The starting design is an antibody Fv directed at the DNA translocase FtsK from Sphingomonadaceae, and it sits on the target mainly through its heavy chain. Every structure and outcome here is computed, and none has been confirmed by experiment.

Target sequence: MSEKGTHCCSWSAEEEWLALKSIAKRLLKNAVSEKKAWKRKVESLKTILSLCDKMASADGTDAPEKIDGALYEQAFELVCAHQNASIAWLHRRLRVSYRTATQLIEELEKHNVVGPPNHVGFRDVLRDPLGRRI

Starting design: VH: EVQLVESGGGLVQPGRSLTLSCGASGFLFIMYPMHWVRQAPGKGLEWVSGIDGDGSKTGYADSVKGRFIISRDNAKNSLYLHMRSLTAEDTALYYCAKESLYPPKGGRTLYYWGQGTLVTVSS VL: QSVLTQPPSVSAAPGQKVAISCSGSTSNIGKNGVSWYQQFPGTAPKLLLYDNDNRPSGIPDRFSGSKSGTSATLGITGLQTGDEAVYFCSTGEGSSLPVLFGGGTKLTVL

Backbone model:
Amino acid sequence: MSEKGTHCCSWSAEEEWLALKSIAKRLLKNAVSEKKAWKRKVESLKTILSLCDKMASADGTDAPEKIDGALYEQAFELVCAHQNASIAWLHRRLRVSYRTATQLIEELEKHNVVGPPNHVGFRDVLRDPLGRRI
Amino acid sequence: EVQLVESGGGLVQPGRSLTLSCGASGFLFIMYPMHWVRQAPGKGLEWVSGIDGDGSKTGYADSVKGRFIISRDNAKNSLYLHMRSLTAEDTALYYCAKESLYPPKGGRTLYYWGQGTLVTVSS
Amino acid sequence: QSVLTQPPSVSAAPGQKVAISCSGSTSNIGKNGVSWYQQFPGTAPKLLLYDNDNRPSGIPDRFSGSKSGTSATLGITGLQTGDEAVYFCSTGEGSSLPVLFGGGTKLTVL
Repeated sequence: MSEKGTHCCSWSAEEEWLALKSIAKRLLKNAVSEKKAWKRKVESLKTILSLCDKMASADGTDAPEKIDGALYEQAFELVCAHQNASIAWLHRRLRVSYRTATQLIEELEKHNVVGPPNHVGFRDVLRDPLGRRI
Repeated sequence: EVQLVESGGGLVQPGRSLTLSCGASGFLFIMYPMHWVRQAPGKGLEWVSGIDGDGSKTGYADSVKGRFIISRDNAKNSLYLHMRSLTAEDTALYYCAKESLYPPKGGRTLYYWGQGTLVTVSS
Repeated sequence: QSVLTQPPSVSAAPGQKVAISCSGSTSNIGKNGVSWYQQFPGTAPKLLLYDNDNRPSGIPDRFSGSKSGTSATLGITGLQTGDEAVYFCSTGEGSSLPVLFGGGTKLTVL
């Protein structure tokens, strides 16, 4: 099997370096263009996330509220007495925002009243119904 | 709404006994340590006694140790202070106070107080 | 007796600021959060701050607190005549049941 070797002139080392340089310049230009397009996509996604946040605020959803000690105790009592660490349930039961209920559940986790969420988002209650350590 | 209502104060002679009561509502009483704090006329606050939620641990100020007994009835949501061998130094307004569970760092925060019941020990 | 030491009184003019100190030890303030209570004449004490600098709902942000080592400070800015009261600091002793109080500081607003 003979190669389809066209009888090609031997390039000088200079010509070979110039050809490589031209290829490298073209590849760099394309890479820079792709980087700019990717940056634009990132900025577009940031803008969309910002609009989602604004729409949530327009619905009366507030920024995270400070946890009041009295509110924490109400959450503690409800979670223990009902053995229920659901954020959605607590949010409705206390009539607080979902964000506040999330903060309450996270604070209860910090103090070992509830466990971390498992792979489906459920949390164990680590106290008995009277609030005692198990 | 949390409420603490003290009762049982009055005028007694030295050497006599008196029992104070505190009725609690608006929270799950058994979960919280409870305390008696007194204030003599024109004076500061003095911790008298404390009891944990299930009643298994109690504590007393040295000035009342051996004379006063704290107890609780969790079925009735009630805290008690039985005071014996009263002296004029026990004359004070006695407050019932609920300890906070938040934050649980041993600061012994008394979040809610009753209005107090007056004990006067005088001949 | 006061395990925690407070000045007996402080005073300042309306609109001014004051700081009320509370000095304890390593076994109380050094280990535990500090609470502050406000008491008007003829009324029960009211929780003003807990865990050094947390305000219960309804307490304005001109009330602030800090802790350094075995000492705590209540700061009040924008003083009003309605702030005239006695202020008590409080904390626990180690992990035990007793509640420790300072002797109280009478704030006069002139």

Heavy and light chain residues carry the prefixes H: and L:, target residues carry none, and numbering is sequential along each chain.

CDR-H1 lies against Glu73, Phe76, Glu77 and Leu130. In CDR-H3, H:Lys98 forms a salt bridge with Glu73, which also hydrogen bonds to H:Ser100 and the H:Leu101 backbone. Other residues of that loop reach Ile67 through Ala70, Tyr72, Glu107 and His111, while framework residue L:Tyr50 hydrogen bonds to the Gly69 backbone. Each mutant is compared with the parent, the best design so far.

What does H:Y102P do? It is predicted to be severely damaging. The tyrosine rests against Ile67, Gly69, Tyr72 and Glu107 and hydrogen bonds to Glu107, whereas the mutant has no reliable placement. Proline lacks both the aromatic ring and the hydroxyl and restricts the backbone, any of which could explain the loss.

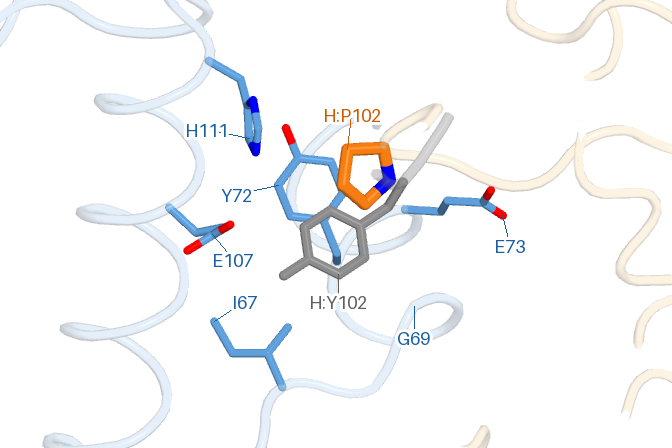
H:Y102P overlaid on the parent's pose near Ile67, Gly69, Tyr72 and Glu107, with the old side chain gray, the new one orange and target residues blue. The close-ups each come from a single predicted structure, whose polar contacts are dashed; a bond that most other predictions lack is treated as absent in the text.

How does H:Y111R/L:S57A fare? It is expected to enhance affinity and becomes the parent. H:Arg111 gives up the tyrosine's hydrogen bond to Asp68, keeps its packing on Gly69 and Ala70, and gains a salt bridge with Glu73. Light position 57 only grazes Asp68 either way. The new charge pair is the likelier cause, though the edits are not separated.

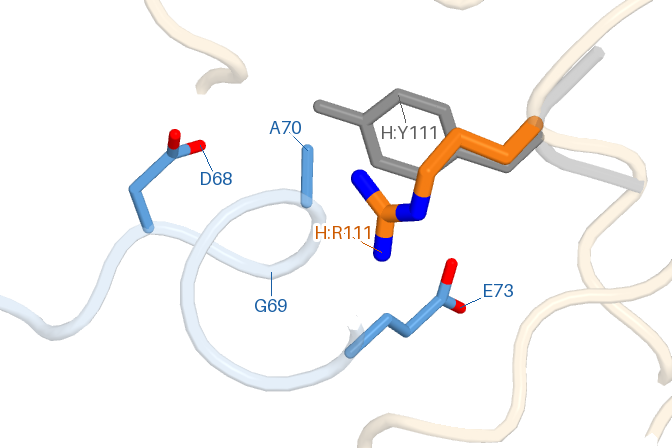
H:Y111R with Asp68, Gly69, Ala70 and Glu73.

What follows from H:Y32W/H:E99I/L:N54R/L:P56L? This mutant is predicted to bind far worse, and its position is uncertain. H:Tyr32 lies against Glu73 and Glu77 and hydrogen bonds to the latter, while the other three residues scarcely meet the target. Tryptophan's bulk and missing hydroxyl are plausible culprits, but four edits share the result.

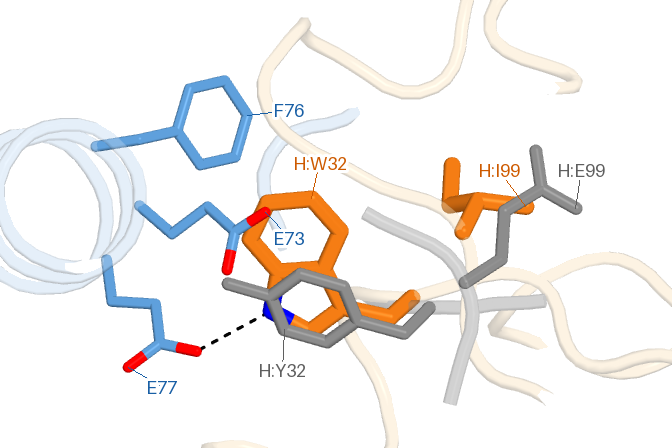
H:Y32W/H:E99I with Glu73, Phe76 and Glu77.

And H:P104H/L:Y50F? The pair is predicted to be harmful. Histidine keeps proline's contact with His111 and adds packing and a hydrogen bond with Tyr72, while phenylalanine cannot make the hydrogen bond to Gly69. The added contacts bring no net gain, perhaps because proline helps shape the loop.

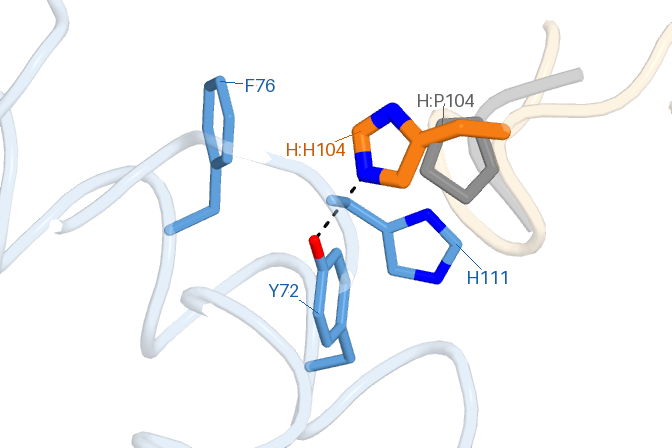
H:P104H with Tyr72, Phe76 and His111.

What happens with H:Y32L/H:L101A? It is predicted to destabilize the complex greatly, leaving no dependable pose. Leucine cannot supply the hydrogen bond from H:Tyr32 to Glu77, and alanine is probably too short to cover Phe76 as H:Leu101 does. Either loss could matter.

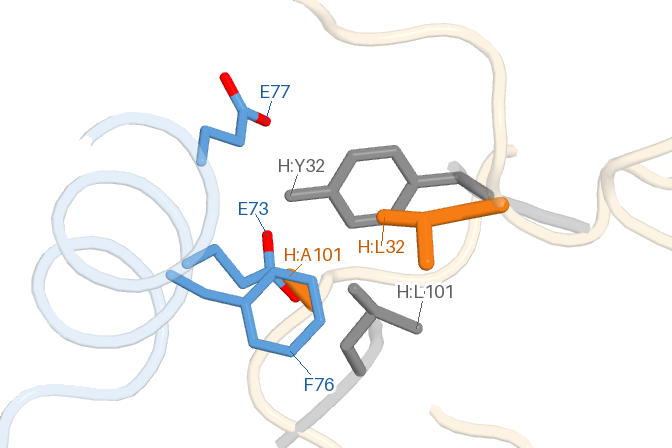
H:Y32L/H:L101A overlaid on the parent's pose near Glu73, Phe76 and Glu77.

How does the light chain take L:Y50R/L:N54R? The change is predicted to be highly damaging, with no clear docking arrangement. It replaces the tyrosine bonded to Gly69 and an asparagine that brushes Lys66. Two added positive charges near that lysine may be repelled.

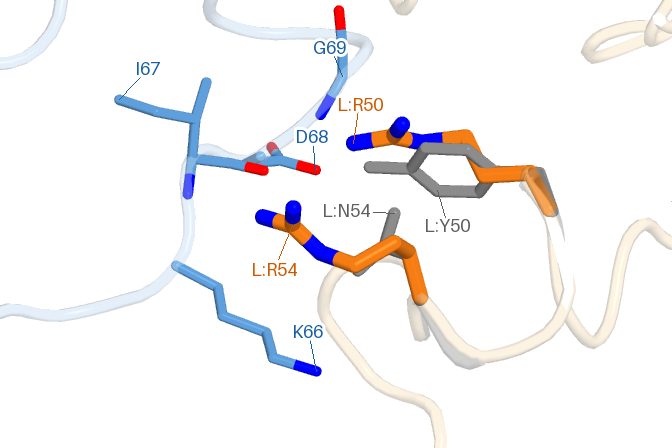
L:Y50R/L:N54R overlaid on the parent's pose near Lys66, Ile67, Asp68 and Gly69.

What is the effect of H:L101M/H:P104V? It is expected to reduce affinity sharply, and the Fv cannot be placed with confidence. The parent's residues touch Phe76 and His111, respectively. Both replacements remain hydrophobic, so side chain shape or loop conformation may be responsible.

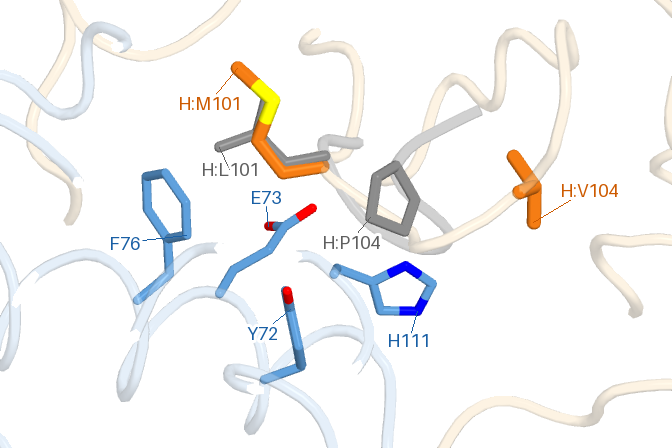
H:L101M/H:P104V overlaid on the parent's pose near Glu73, Phe76 and His111.

Where does H:L28N/H:I30T lead? It is predicted to be tolerated without a gain, so the parent stays. Asparagine keeps leucine's packing and backbone hydrogen bond with Glu77, suggesting that this position need not be hydrophobic. Threonine largely loses isoleucine's contact with Leu130, and elsewhere L:Asp53 gains a salt bridge with Lys66.

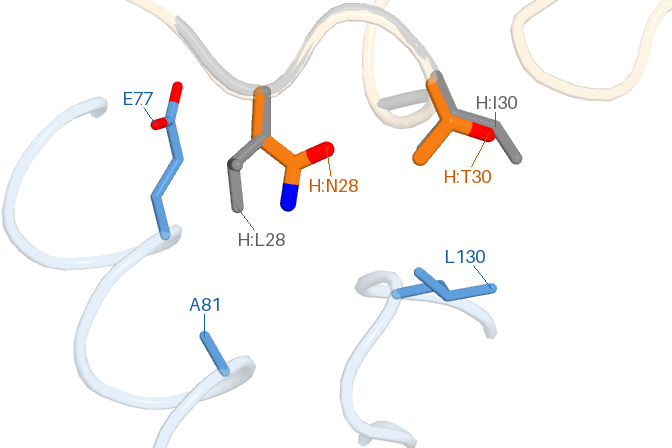
H:L28N/H:I30T with Glu77, Ala81 and Leu130.

What about H:L28N/L:A57S? This pair is predicted to be harmless but no better, and is not kept. The Glu77 contacts persist, and the restored serine only skims Asp68, as alanine does. The L:Asp53 salt bridge reappears, and L:Tyr50 gains a hydrogen bond to the Ile67 backbone. The result hints that the earlier gain owes more to H:Arg111 than to L:Ala57.

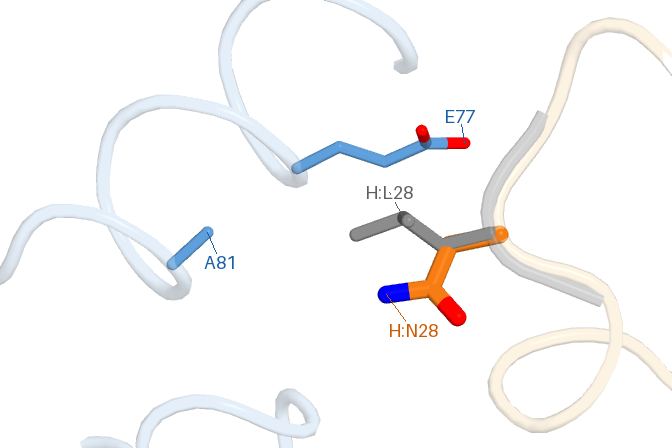
H:L28N with Glu77 and Ala81.

How does H:F27G/H:L101I/H:Y112S/L:P56I compare? It is predicted to bind much worse, with no trustworthy pose. Of the replaced residues, only H:Leu101 makes substantial contact, with Glu73 and Phe76. Removing two aromatic rings and a proline might disturb the Fv's own loops, but the contacts cannot single out a cause.

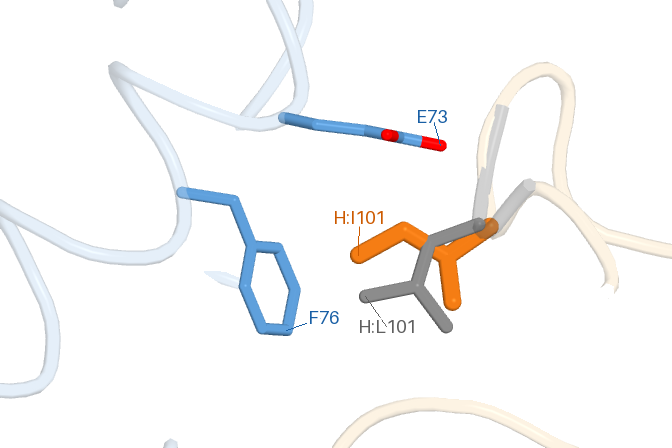
H:L101I with Glu73 and Phe76.

What comes of H:L28E/H:Y102H/H:R111H/H:Y112M? The set is predicted to be very harmful, and its placement is unresolved. Glutamate brings a negative charge beside Glu77, and the shorter histidines probably cannot reproduce the bonds from H:Tyr102 to Glu107 and from H:Arg111 to Glu73. H:Tyr112 has only a glancing contact with Ala70 to lose.

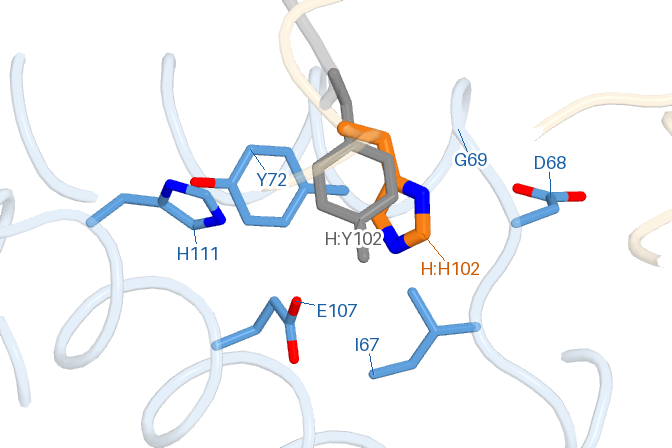
H:Y102H with Ile67, Gly69, Tyr72 and Glu107.

How does H:P104N/L:Y50T perform? It is expected to reduce affinity. Proline's packing on His111 and tyrosine's hydrogen bond to Gly69 both disappear, and neither small polar replacement finds a lasting partner, which plausibly explains the decline.

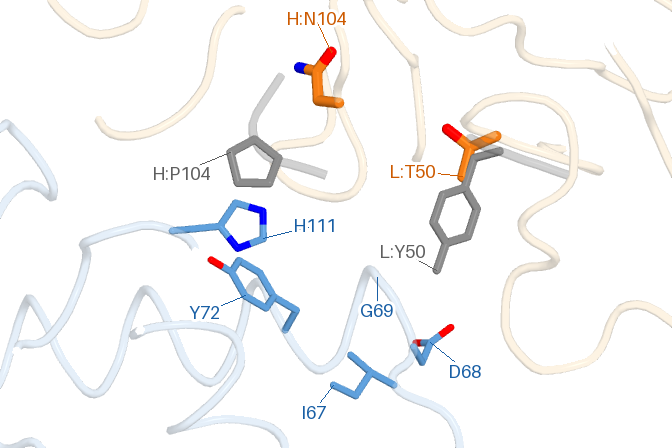
H:P104N/L:Y50T with Gly69, Tyr72 and His111.

What does CDR-H1 make of H:L28Y/H:M31V? The pair is predicted to destabilize the complex severely, and no convincing pose emerges. H:Met31 spans Phe76, Glu77 and Leu130, a reach that short, branched valine probably lacks. Tyrosine may also crowd Glu77, where leucine fits.

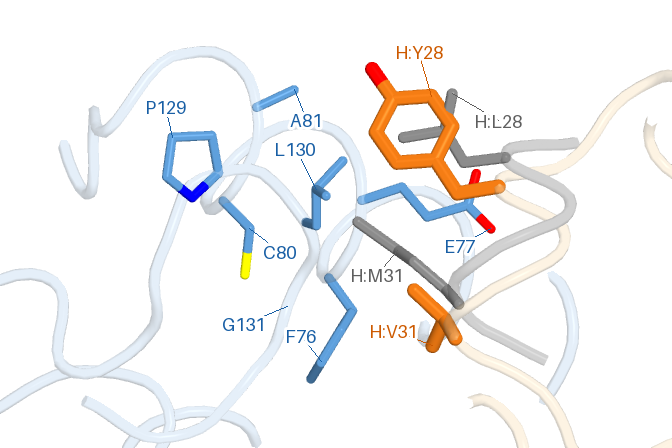
H:L28Y/H:M31V with Phe76, Glu77 and Leu130.

What does H:L101I do alone? It is predicted to be advantageous and is carried forward. Isoleucine keeps the backbone hydrogen bond to Glu73 and the contact with Phe76, and now packs against Glu73 too. Branching closer to the backbone seems to fit this surface better. The earlier loss in a mutant containing this edit therefore probably arose from its companions or their combination.

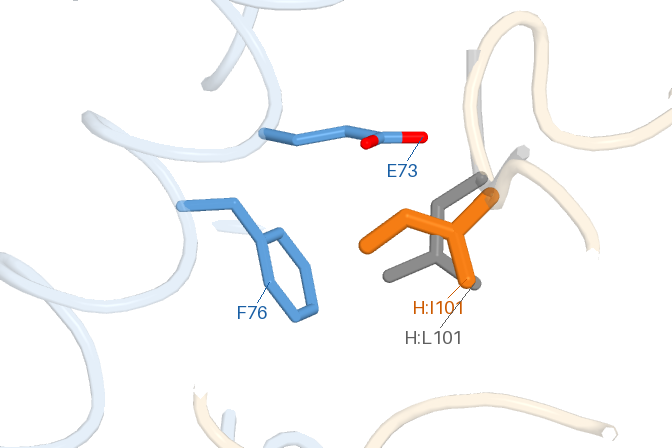
H:L101I with Glu73 and Phe76.

And H:L28S/H:K105G/H:Y112R/L:Y50F? It is predicted to stabilize the complex and becomes the parent. Serine retains the Glu77 contacts and adds a side chain hydrogen bond. Heavy position 105 has no persistent contact before or after, and position 112 loses its faint touch on Ala70. L:Phe50 gives up the Gly69 hydrogen bond, and bonds from L:Asn54 to Lys66 and from the L:Ala57 backbone to Asp68 also vanish. The serine may contribute, but the contacts alone do not explain the net gain.

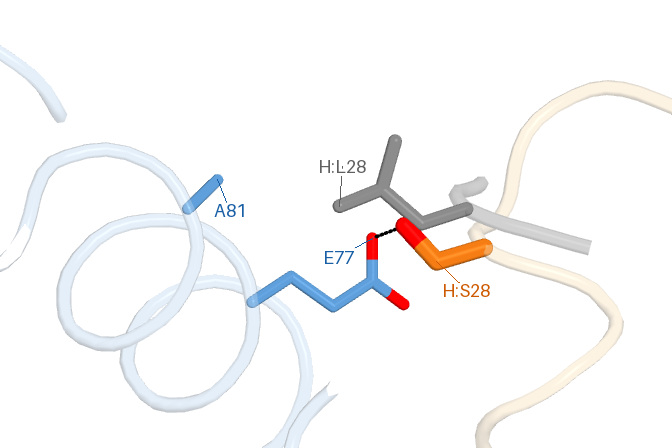
H:L28S with Glu77 and Ala81.

What results from H:S28K/H:Y32V/H:Y102R/L:A57G? It is predicted to be extremely damaging, with no credible pose. It removes the serine and tyrosine side chains bonded to Glu77 and the tyrosine bonded to Glu107, while light position 57 is marginal. Positive charges near those glutamates apparently cannot make up for the lost fit.

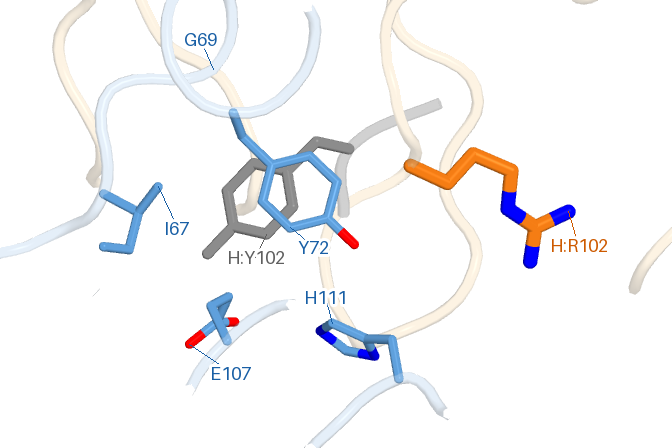
H:Y102R overlaid on the parent's pose near Ile67, Gly69, Tyr72 and Glu107.

The best design overall carries H:L28S/H:L101I/H:K105G/H:Y111R/H:Y112R/L:Y50F/L:S57A. It is predicted to bind far better than the start, with moderate confidence in its interface. At its light chain edge, L:Asp53 pairs with Lys66, and L:Asn54 packs on Lys66 and hydrogen bonds to the Ile67 backbone.

Final design: VH: EVQLVESGGGLVQPGRSLTLSCGASGFSFIMYPMHWVRQAPGKGLEWVSGIDGDGSKTGYADSVKGRFIISRDNAKNSLYLHMRSLTAEDTALYYCAKESIYPPGGGRTLRRWGQGTLVTVSS VL: QSVLTQPPSVSAAPGQKVAISCSGSTSNIGKNGVSWYQQFPGTAPKLLLFDNDNRPAGIPDRFSGSKSGTSATLGITGLQTGDEAVYFCSTGEGSSLPVLFGGGTKLTVL

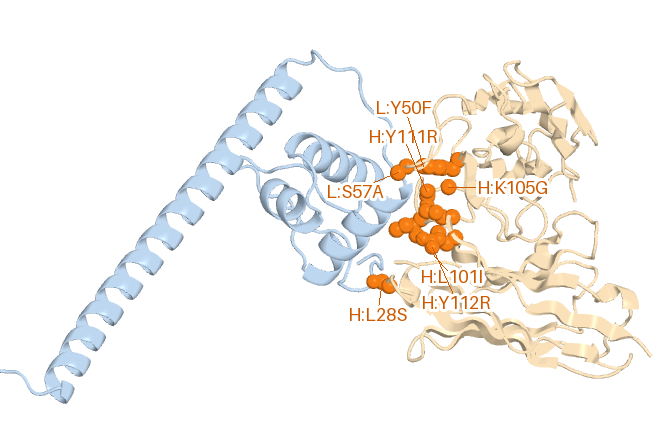
The whole final complex, with the target pale blue, the binder pale orange and side chains that differ from the start as orange spheres.

The predictions favor a binder that surrounds Glu73 with the positive charges of H:Lys98 and H:Arg111 and hydrogen bonds from H:Ser100 and the H:Ile101 backbone. Glu77 suits the hydroxyls of H:Tyr32 and H:Ser28, although leucine and asparagine also serve at heavy position 28. Phe76 and Leu130 call for hydrophobic cover from H:Met31 and, on Phe76, a branched residue at heavy position 101, preferably isoleucine. H:Tyr102 supplies a ring for Ile67, Gly69 and Tyr72 and a hydroxyl for Glu107, with H:Pro104 beside His111. The L:Tyr50 hydroxyl appears dispensable.

The predictions argue most directly against proline at heavy position 102. On evidence from combined edits only, they also discourage replacing H:Met31, H:Tyr32 or H:Pro104, using histidine or arginine in place of H:Tyr102, and crowding positive charge near Lys66.